# Reading mutations in a minibinder against a TfoX N-terminal domain-containing protein

The target is a TfoX N-terminal domain-containing protein from Actinomycetes.

Target sequence: MTDRDRPGNQASLALLETLAARFSEDPLVESGTMFRSPGMKVGGKIFAFLGGGDRLIVKIPRHRAEAIIAAGEAEPVTMGTRTMKEWVAYPAVPDEPQETEQRWSRAVDEAYAYVKSLGSE

Starting binder sequence: MSLGERLAEVFIKHYSPKELREIYQELKRTYDKNGGKIVKKLRTLLIIRISELQEKDEEASEILKEFYLFDNQDFEQFLQLLEKYLQQQ

Modelled complex:
């Protein structure tokens, strides 16, 4: 079964497209598909993309990732037993599209700011 | 060189053998468990690891520009090269 076959995946994709449009005036921001995963880059560097299970995966500083995971605001991203230090996942909130949009909008803004700062000068 | 070869070279260059073995095992396990298909979890794992390498090597950024071309043959070659390298460690 592919992610394309799930009803929730279509809503998550539409939301990501809406969020990407908010960056239309920054020429360094690109949105599109990376290895069949919709996402966003700034200055060529990935800052957000859709992962499995309708989760928005974003790159933020380690101390922020640790804090929001500890607060229960986002989920860790794991590979085997390893937790990725600068990545967190925001699941879609079931049947609450406005809440999902608010959480994902804030997550995208924070990740954009962080990753853009890594590419400056 | 193929995208599979280029990706393997960057991974070998920048991940310790211990980390690379962990990455290989998780990717291989996930691939085999899903009937030799590149599922969303595999794509997620690769995207994150390539992004980490963007901080260390501009070749990761060059590979990412072409990553839409990355297919099953590239992935299988990538795994094969990692396995061969790790067997020598």
């Amino acid at each position: 079964m592919t992610d394309r076959d799930r009803p929730g995946n279509q809503a998550s994709l539409a939301l990501l497209e809406t969020l990407a449009a908010r960056f239309s005036e920054d020429p360094l921001v690109e949105s599109g598909t990376m290895f069949r995963s919709p996402g966003m880059k700034v200055g060529g560097k990935i800052f957000a993309f859709l992962g499995g299970g309708d989760r928005l995966i974003v790159k933020i500083p380690r101390h922020r990732a640790e804090a929001i995971i500890a607060a229960g605001e986002a989920e860790p991203v794991t590979m085997g037993t390893r937790t990725m230090k600068e990545w967190v996942a925001y699941p879609a909130v079931p049947d609450e599209p406005q809440e999902t949009e608010q959480r994902w909008s804030r997550a995208v803004d924070e990740a954009y700011a962080y990753v853009k700062s890594l590419g400056s000068e | 060189m193929s995208l599979g070869e280029r990706l393997a070279e960057v991974f070998i260059k920048h991940y310790s053998p211990k980390e690379l073995r962990e990455i290989y095992q998780e990717l291989k396990r996930t691939y085999d468990k899903n009937g030799g298909k590149i599922v969303k979890k595999l794509r997620t794992l690769l995207i994150i690891r390539i992004s980490e390498l963007q901080e260390k090597d501009e070749e990761a950024s060059e590979i990412l520009k072409e990553f839409y071309l990355f297919d099953n043959q590239d992935f299988e070659q990538f795994l094969q090269l990692l396995e061969k390298y790790l067997q020598q460690q």

Every structure and every effect on binding described here comes from computation, not from experiment.

## 1. Q54R

The starting binder is the first working design. Its Q54, in helix 3, hydrogen-bonds to the backbone of target G44 and rests against target K45. Q54R sends predicted binding sharply down.

The variant cannot be placed reliably on the target. Arginine is probably too long for this backbone contact, and it would bring positive charge close to target K45.

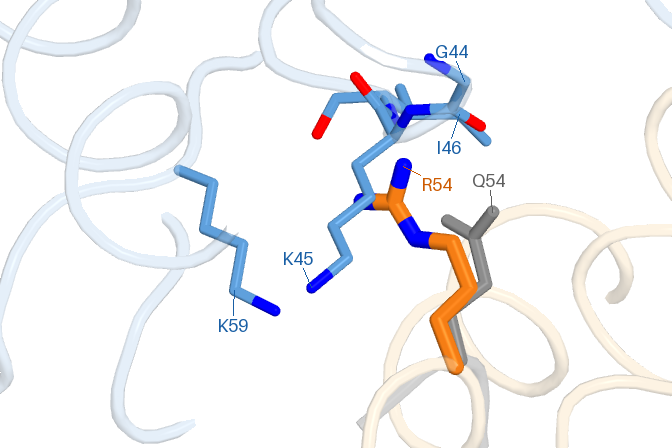
Q54R laid onto the earlier design's pose, with the old side chain in gray, the new one in orange, and target G44, K45, I46 and K59 in blue. Dashes in these pictures mark polar contacts in a single prediction; the discussion ignores those that don't recur across predictions.

## 2. Q54S

Q54S puts a small, neutral side chain at the same position, beside target G44 and K45. The variant's modelled affinity is lower than the working design's.

Its binding geometry is uncertain. Serine can form hydrogen bonds, but it likely falls short of the backbone that glutamine reaches.

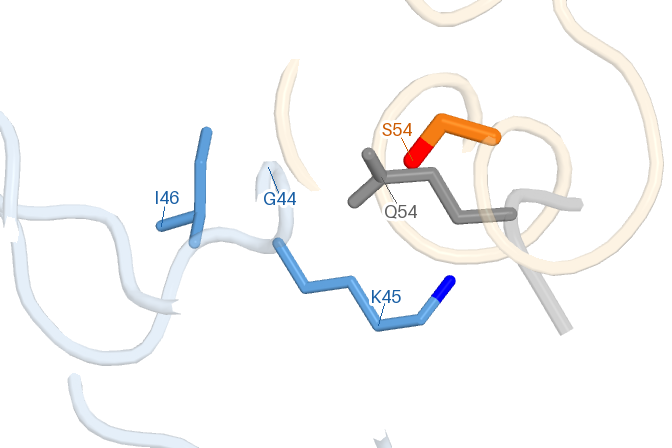
Q54S beside target G44, K45 and I46.

## 3. I48M

I48M changes a helix 3 residue nestled among target F49, M79, M84 and W87. Predicted affinity is severely compromised.

No dependable pose emerges. Both side chains are hydrophobic, so shape is the likely issue: compact, branched isoleucine may fill this patch better than long, flexible methionine.

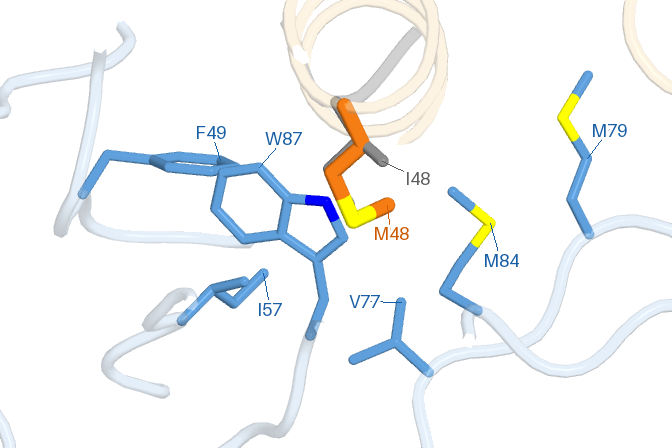
I48M among target F49, I57, V77, M79, M84 and W87.

## 4. I47V

The neighboring binder residue, I47, lies against target M34 and F49. Given I47V, the binder is expected to bind the target worse.

The model settles on no clear arrangement. Valine keeps the branching but is one carbon smaller, which may leave this nonpolar surface loosely covered.

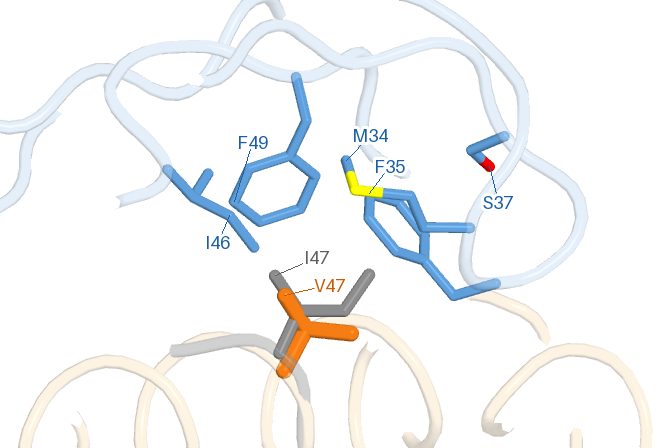
I47V with target M34, F35, S37, I46 and F49.

## 5. Q54R/F70V

This variant pairs Q54R, beside target G44 and K45, with F70V, at a binder loop residue that touches target F35. Together they take computed binding far below that of the working design.

Again there is no trustworthy pose. Q54R is very damaging alone, so the result says little about F70V.

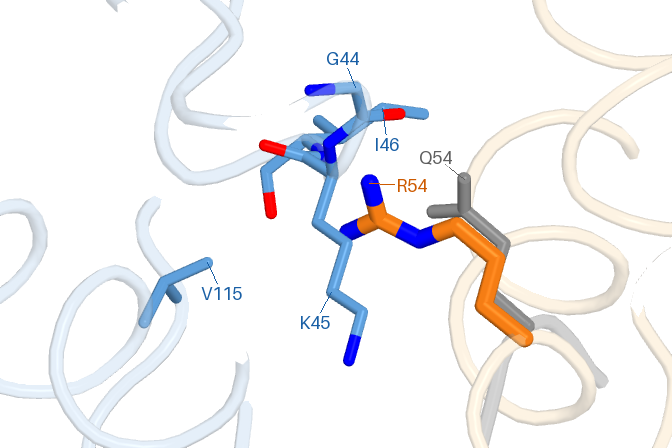
Q54R from the double variant, laid onto the earlier design's pose, with target G44, K45, I46 and V115.

## 6. E19K

Binder E19, in helix 2, forms a salt bridge with target R82, and E19K reverses its charge. The variant's predicted affinity is much lower, so the starting sequence remains the working design.

The new contacts cannot be read with confidence. A plausible cause is that attraction to target R82 turns into repulsion.

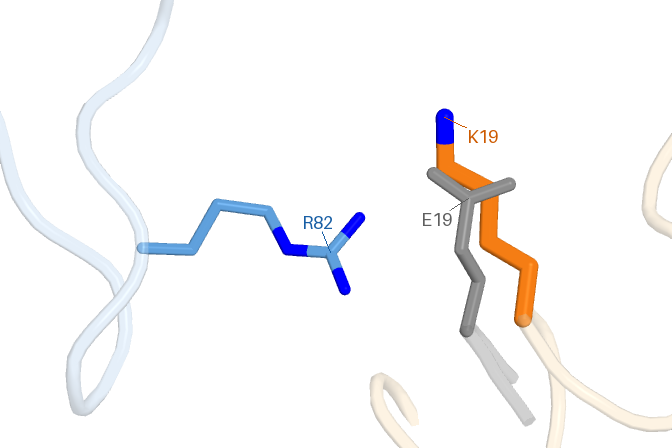
E19K and target R82.

## 7. E26F/T44D

Binder E26, in helix 2, only grazes target G80, while binder T44, in helix 3, sits against target F49. With E26F/T44D, modelled affinity is greatly improved, and this variant becomes the working design.

The new F26 covers target M79 and G80. Binder D44 keeps the contact with target F49, adds G51 and I57, and hydrogen-bonds to the G52 backbone. Elsewhere, binder K40 and Q54 gain hydrogen bonds to target S37 and K45, respectively, while binder E19 loses its salt bridge, which therefore seems dispensable. Aromatic packing and a carboxylate anchored to backbone could both help, but neither mutation is tested alone.

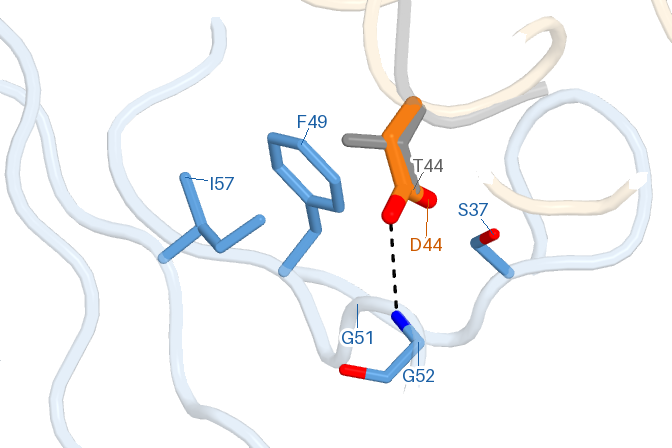
T44D with target S37, F49, G51, G52 and I57.

## 8. E22Q/R49Q

E22Q/R49Q neutralizes two binder residues: E22 in helix 2, which pairs with target R82, and R49 in helix 3, which touches target M84. The binder is predicted to bind about as well as before, and the mutations are not kept.

Binder Q22 hardly reaches target R82, and Q49 now meets target M79. Binder E52 gains a salt bridge to target K59 and a hydrogen bond to W87, while some packing against target M34 and F35 disappears. These changes may roughly cancel.

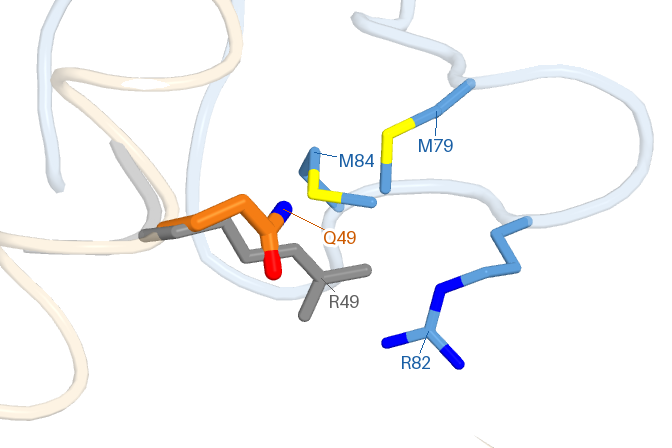
R49Q near target M79, R82 and M84.

## 9. K41E

Binder K41, in helix 3, donates a hydrogen bond to the backbone of target T78. K41E brings predicted binding down relative to the working design.

The glutamate finds no lasting partner. It cannot donate a hydrogen bond to a backbone carbonyl as lysine can, which probably explains the loss.

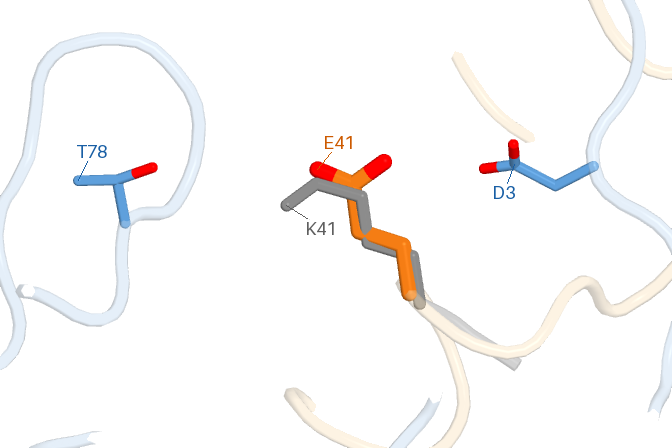
K41E with target D3 and T78.

## 10. E22P/Q54E

E22P/Q54E alters both the helix 2 partner of target R82 and the helix 3 glutamine that hydrogen-bonds to target G44 and K45. Computed affinity is far lower than the working design's.

Binder P22 makes no stable contact, E54 only skims target G44 through I46, and binder E55 loses its salt bridge to target K59. Proline may distort the helix, and glutamate lacks the amide donor of glutamine. The damage cannot be divided between them, though it fits the earlier results at position 54.

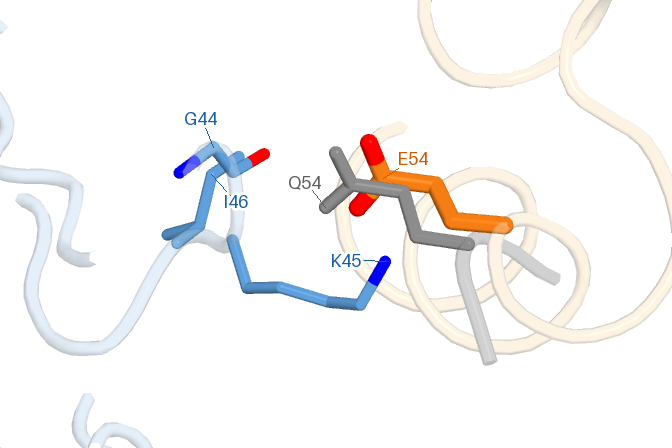
Q54E beside target G44, K45 and I46.

## 11. R43Y/L64D

Binder R43, in helix 3, touches target F35 and the similarly charged R36. Binder L64, in helix 4, lies on target M34 and I46. Under R43Y/L64D, predicted affinity is essentially unaltered, and the working design stays as it is.

The tyrosine rests against target R36, and the aspartate forms a salt bridge with target K41. Binder I47 loses touch with target M34 and F35. New polar contacts may be compensating for lost hydrophobic ones.

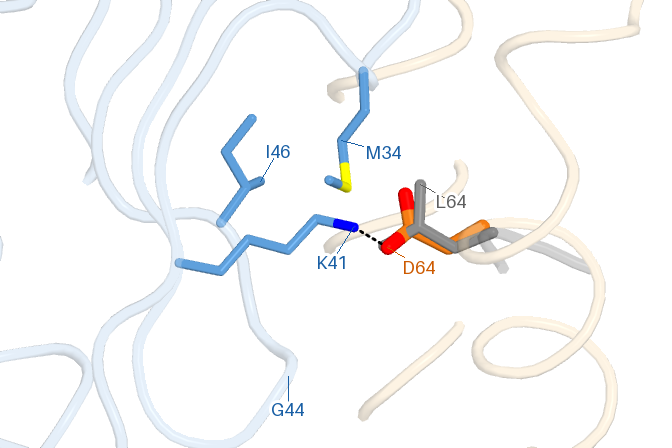
L64D with target M34, K41, G44 and I46.

## 12. I47Q

In the working design, binder I47 contacts target M34, F35, I46 and F49. If given I47Q, the binder is expected to hold the target less tightly.

Glutamine retains target I46 and F49 but loses M34 and F35. Taken with I47V, this suggests that the site needs both sufficient bulk and a nonpolar surface.

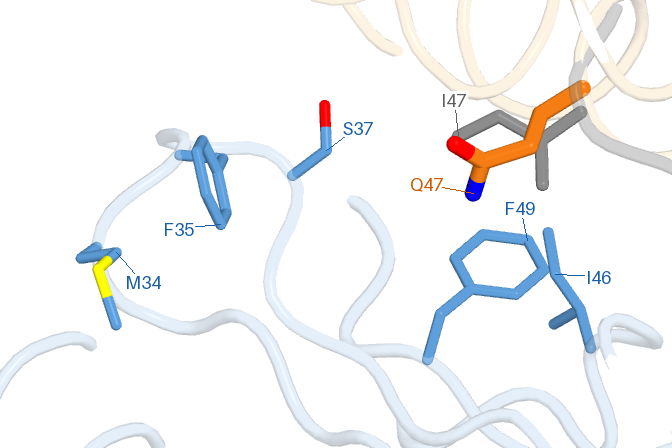
I47Q with target M34, F35, S37, I46 and F49.

## 13. R43S

R43S shortens and neutralizes the binder arginine lying against target F35 and R36. Predicted binding stays about flat, and the mutation is not carried forward.

Serine still touches target F35, and binder E19 regains its salt bridge with target R82, while binder I47 slips off F35. Relief from charge repulsion may be offset by lost packing, or the arginine may simply contribute little.

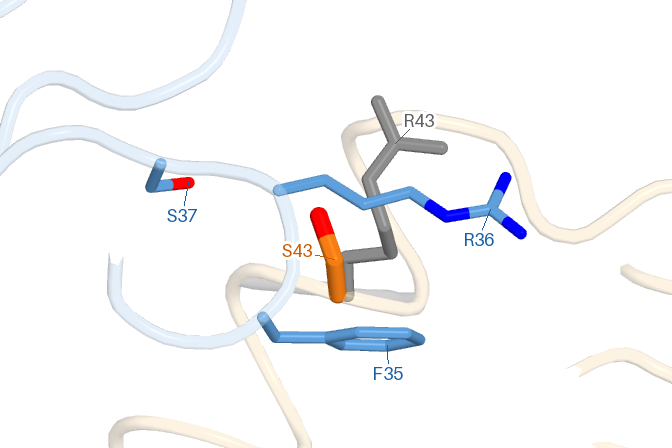
R43S near target F35, R36 and S37.

## 14. R43K

R43K keeps the positive charge at this position next to target F35 and R36, on a slimmer side chain. The variant's modelled affinity is higher, and R43K joins E26F/T44D in the working design.

The lysine itself has no persistent contact with the target. Instead, binder K40 gains a backbone-to-backbone hydrogen bond with target D5 and settles against target R6 and P7, while some packing on target F35 and I46 is lost. The benefit may be indirect, and the contacts do not explain why lysine helps where serine does not.

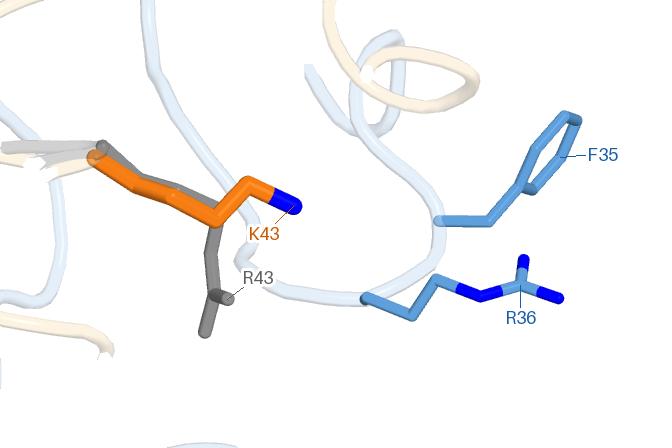
R43K with target F35 and R36.

## 15. E19L/I47V

In the current working design, binder E19 has no regular partner on the target, and binder I47 touches target F49. E19L/I47V leaves predicted affinity badly compromised.

The leucine reaches target R82 and the valine still meets F49, but binder K41 loses contact with target R4, and binder E55 loses a salt bridge to target K45. Since I47V is unfavorable alone in the starting binder, it probably contributes here. The share due to E19L is unknown.

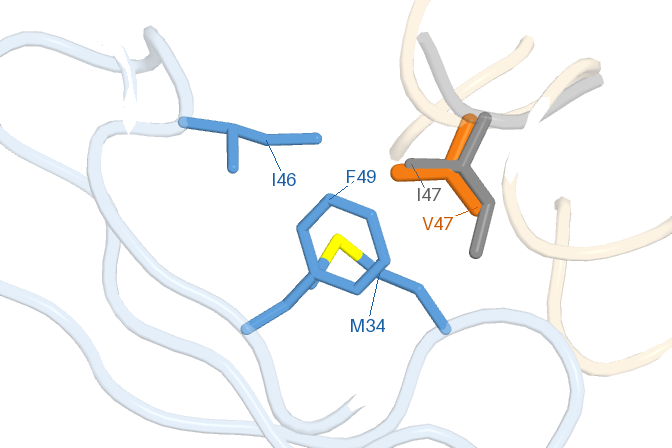
I47V from the double variant, with target M34, I46 and F49.

## 16. Y68V

Binder Y68, in helix 4, makes only glancing contact with target F35 and R36. Y68V drives computed binding steeply down.

Valine is similarly peripheral, brushing target T33 and F35, so direct contacts hardly explain the drop. Farther away, binder V39 and K40 lose contacts with target D5 and R6. The tyrosine may support the binder's own fold, a job that the smaller, less helix-friendly valine could do poorly.

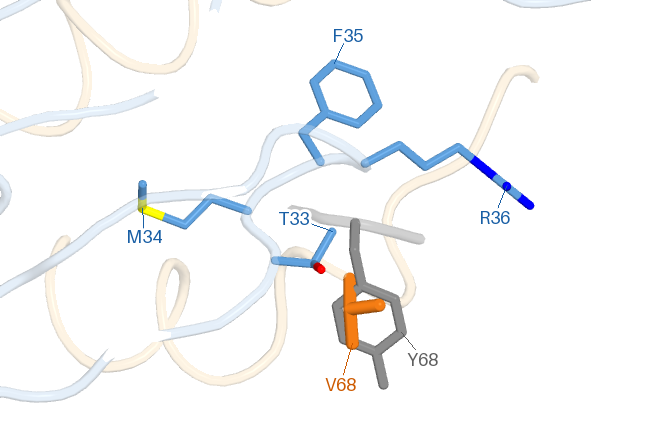
Y68V near target T33, M34, F35 and R36.

## 17. F67S

Binder F67, in helix 4, touches target F35 in the starting complex but has no consistent contact in the working design. With F67S, the binder is predicted to bind better, and the mutation is kept.

The pose shifts. Serine lies against target F35 and hydrogen-bonds to its backbone. Binder L46 and I50 also close onto F35, and binder I47 reaches target I46, although contacts with target D5 and R6 are given up. Removing the bulky ring may let helix 3 fit around F35, with the hydroxyl helping to hold that loop.

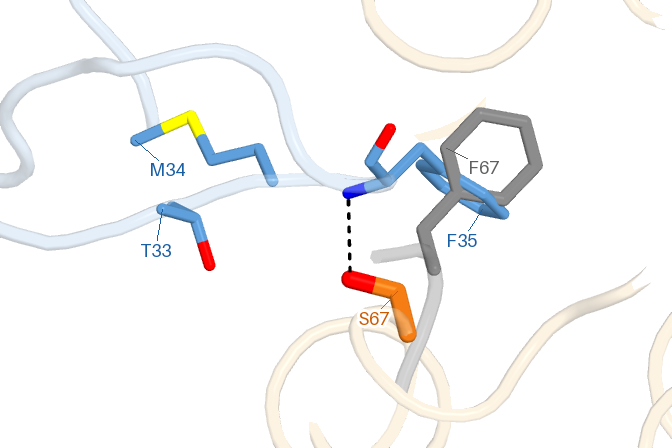
F67S with target T33, M34 and F35.

## What this target wants from a binder

The best design overall carries E26F/R43K/T44D/F67S. Its interface is modelled with confidence, and its predicted binding is far better than that of the starting binder.

Final sequence: MSLGERLAEVFIKHYSPKELREIYQFLKRTYDKNGGKIVKKLKDLLIIRISELQEKDEEASEILKESYLFDNQDFEQFLQLLEKYLQQQ

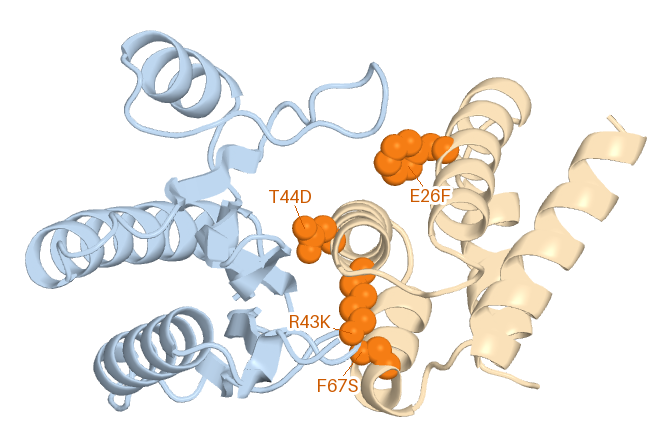
The whole final complex, with the target in pale blue, the binder in pale orange, and the side chains that differ from the start as orange spheres.

The predictions favor an interface built on binder helix 3. Isoleucine suits both position 47, against target M34, I46 and F49, and position 48, against target F49, M84 and W87. Position 54 prefers glutamine, whose neutral amide reaches the backbone of target G44 and I46.

Around this core, the predictions favor an aromatic F26 over target M79 and G80 together with D44 at the backbone of target G52, though only the pair is tested. They also favor a small, polar S67 beside target F35, and lysine at position 43, for less obvious reasons. Binder E22, K40 and E55 form salt bridges with target R82, D3 and K59, respectively, but the first can be traded for other contacts at little predicted cost.

The models argue against shrinking position 47 or making it polar, placing methionine at 48, and changing the length or charge of Q54. They also disfavor charge reversal at binder positions 19 and 41, and valine at 68, a position that matters despite its faint contact with the target.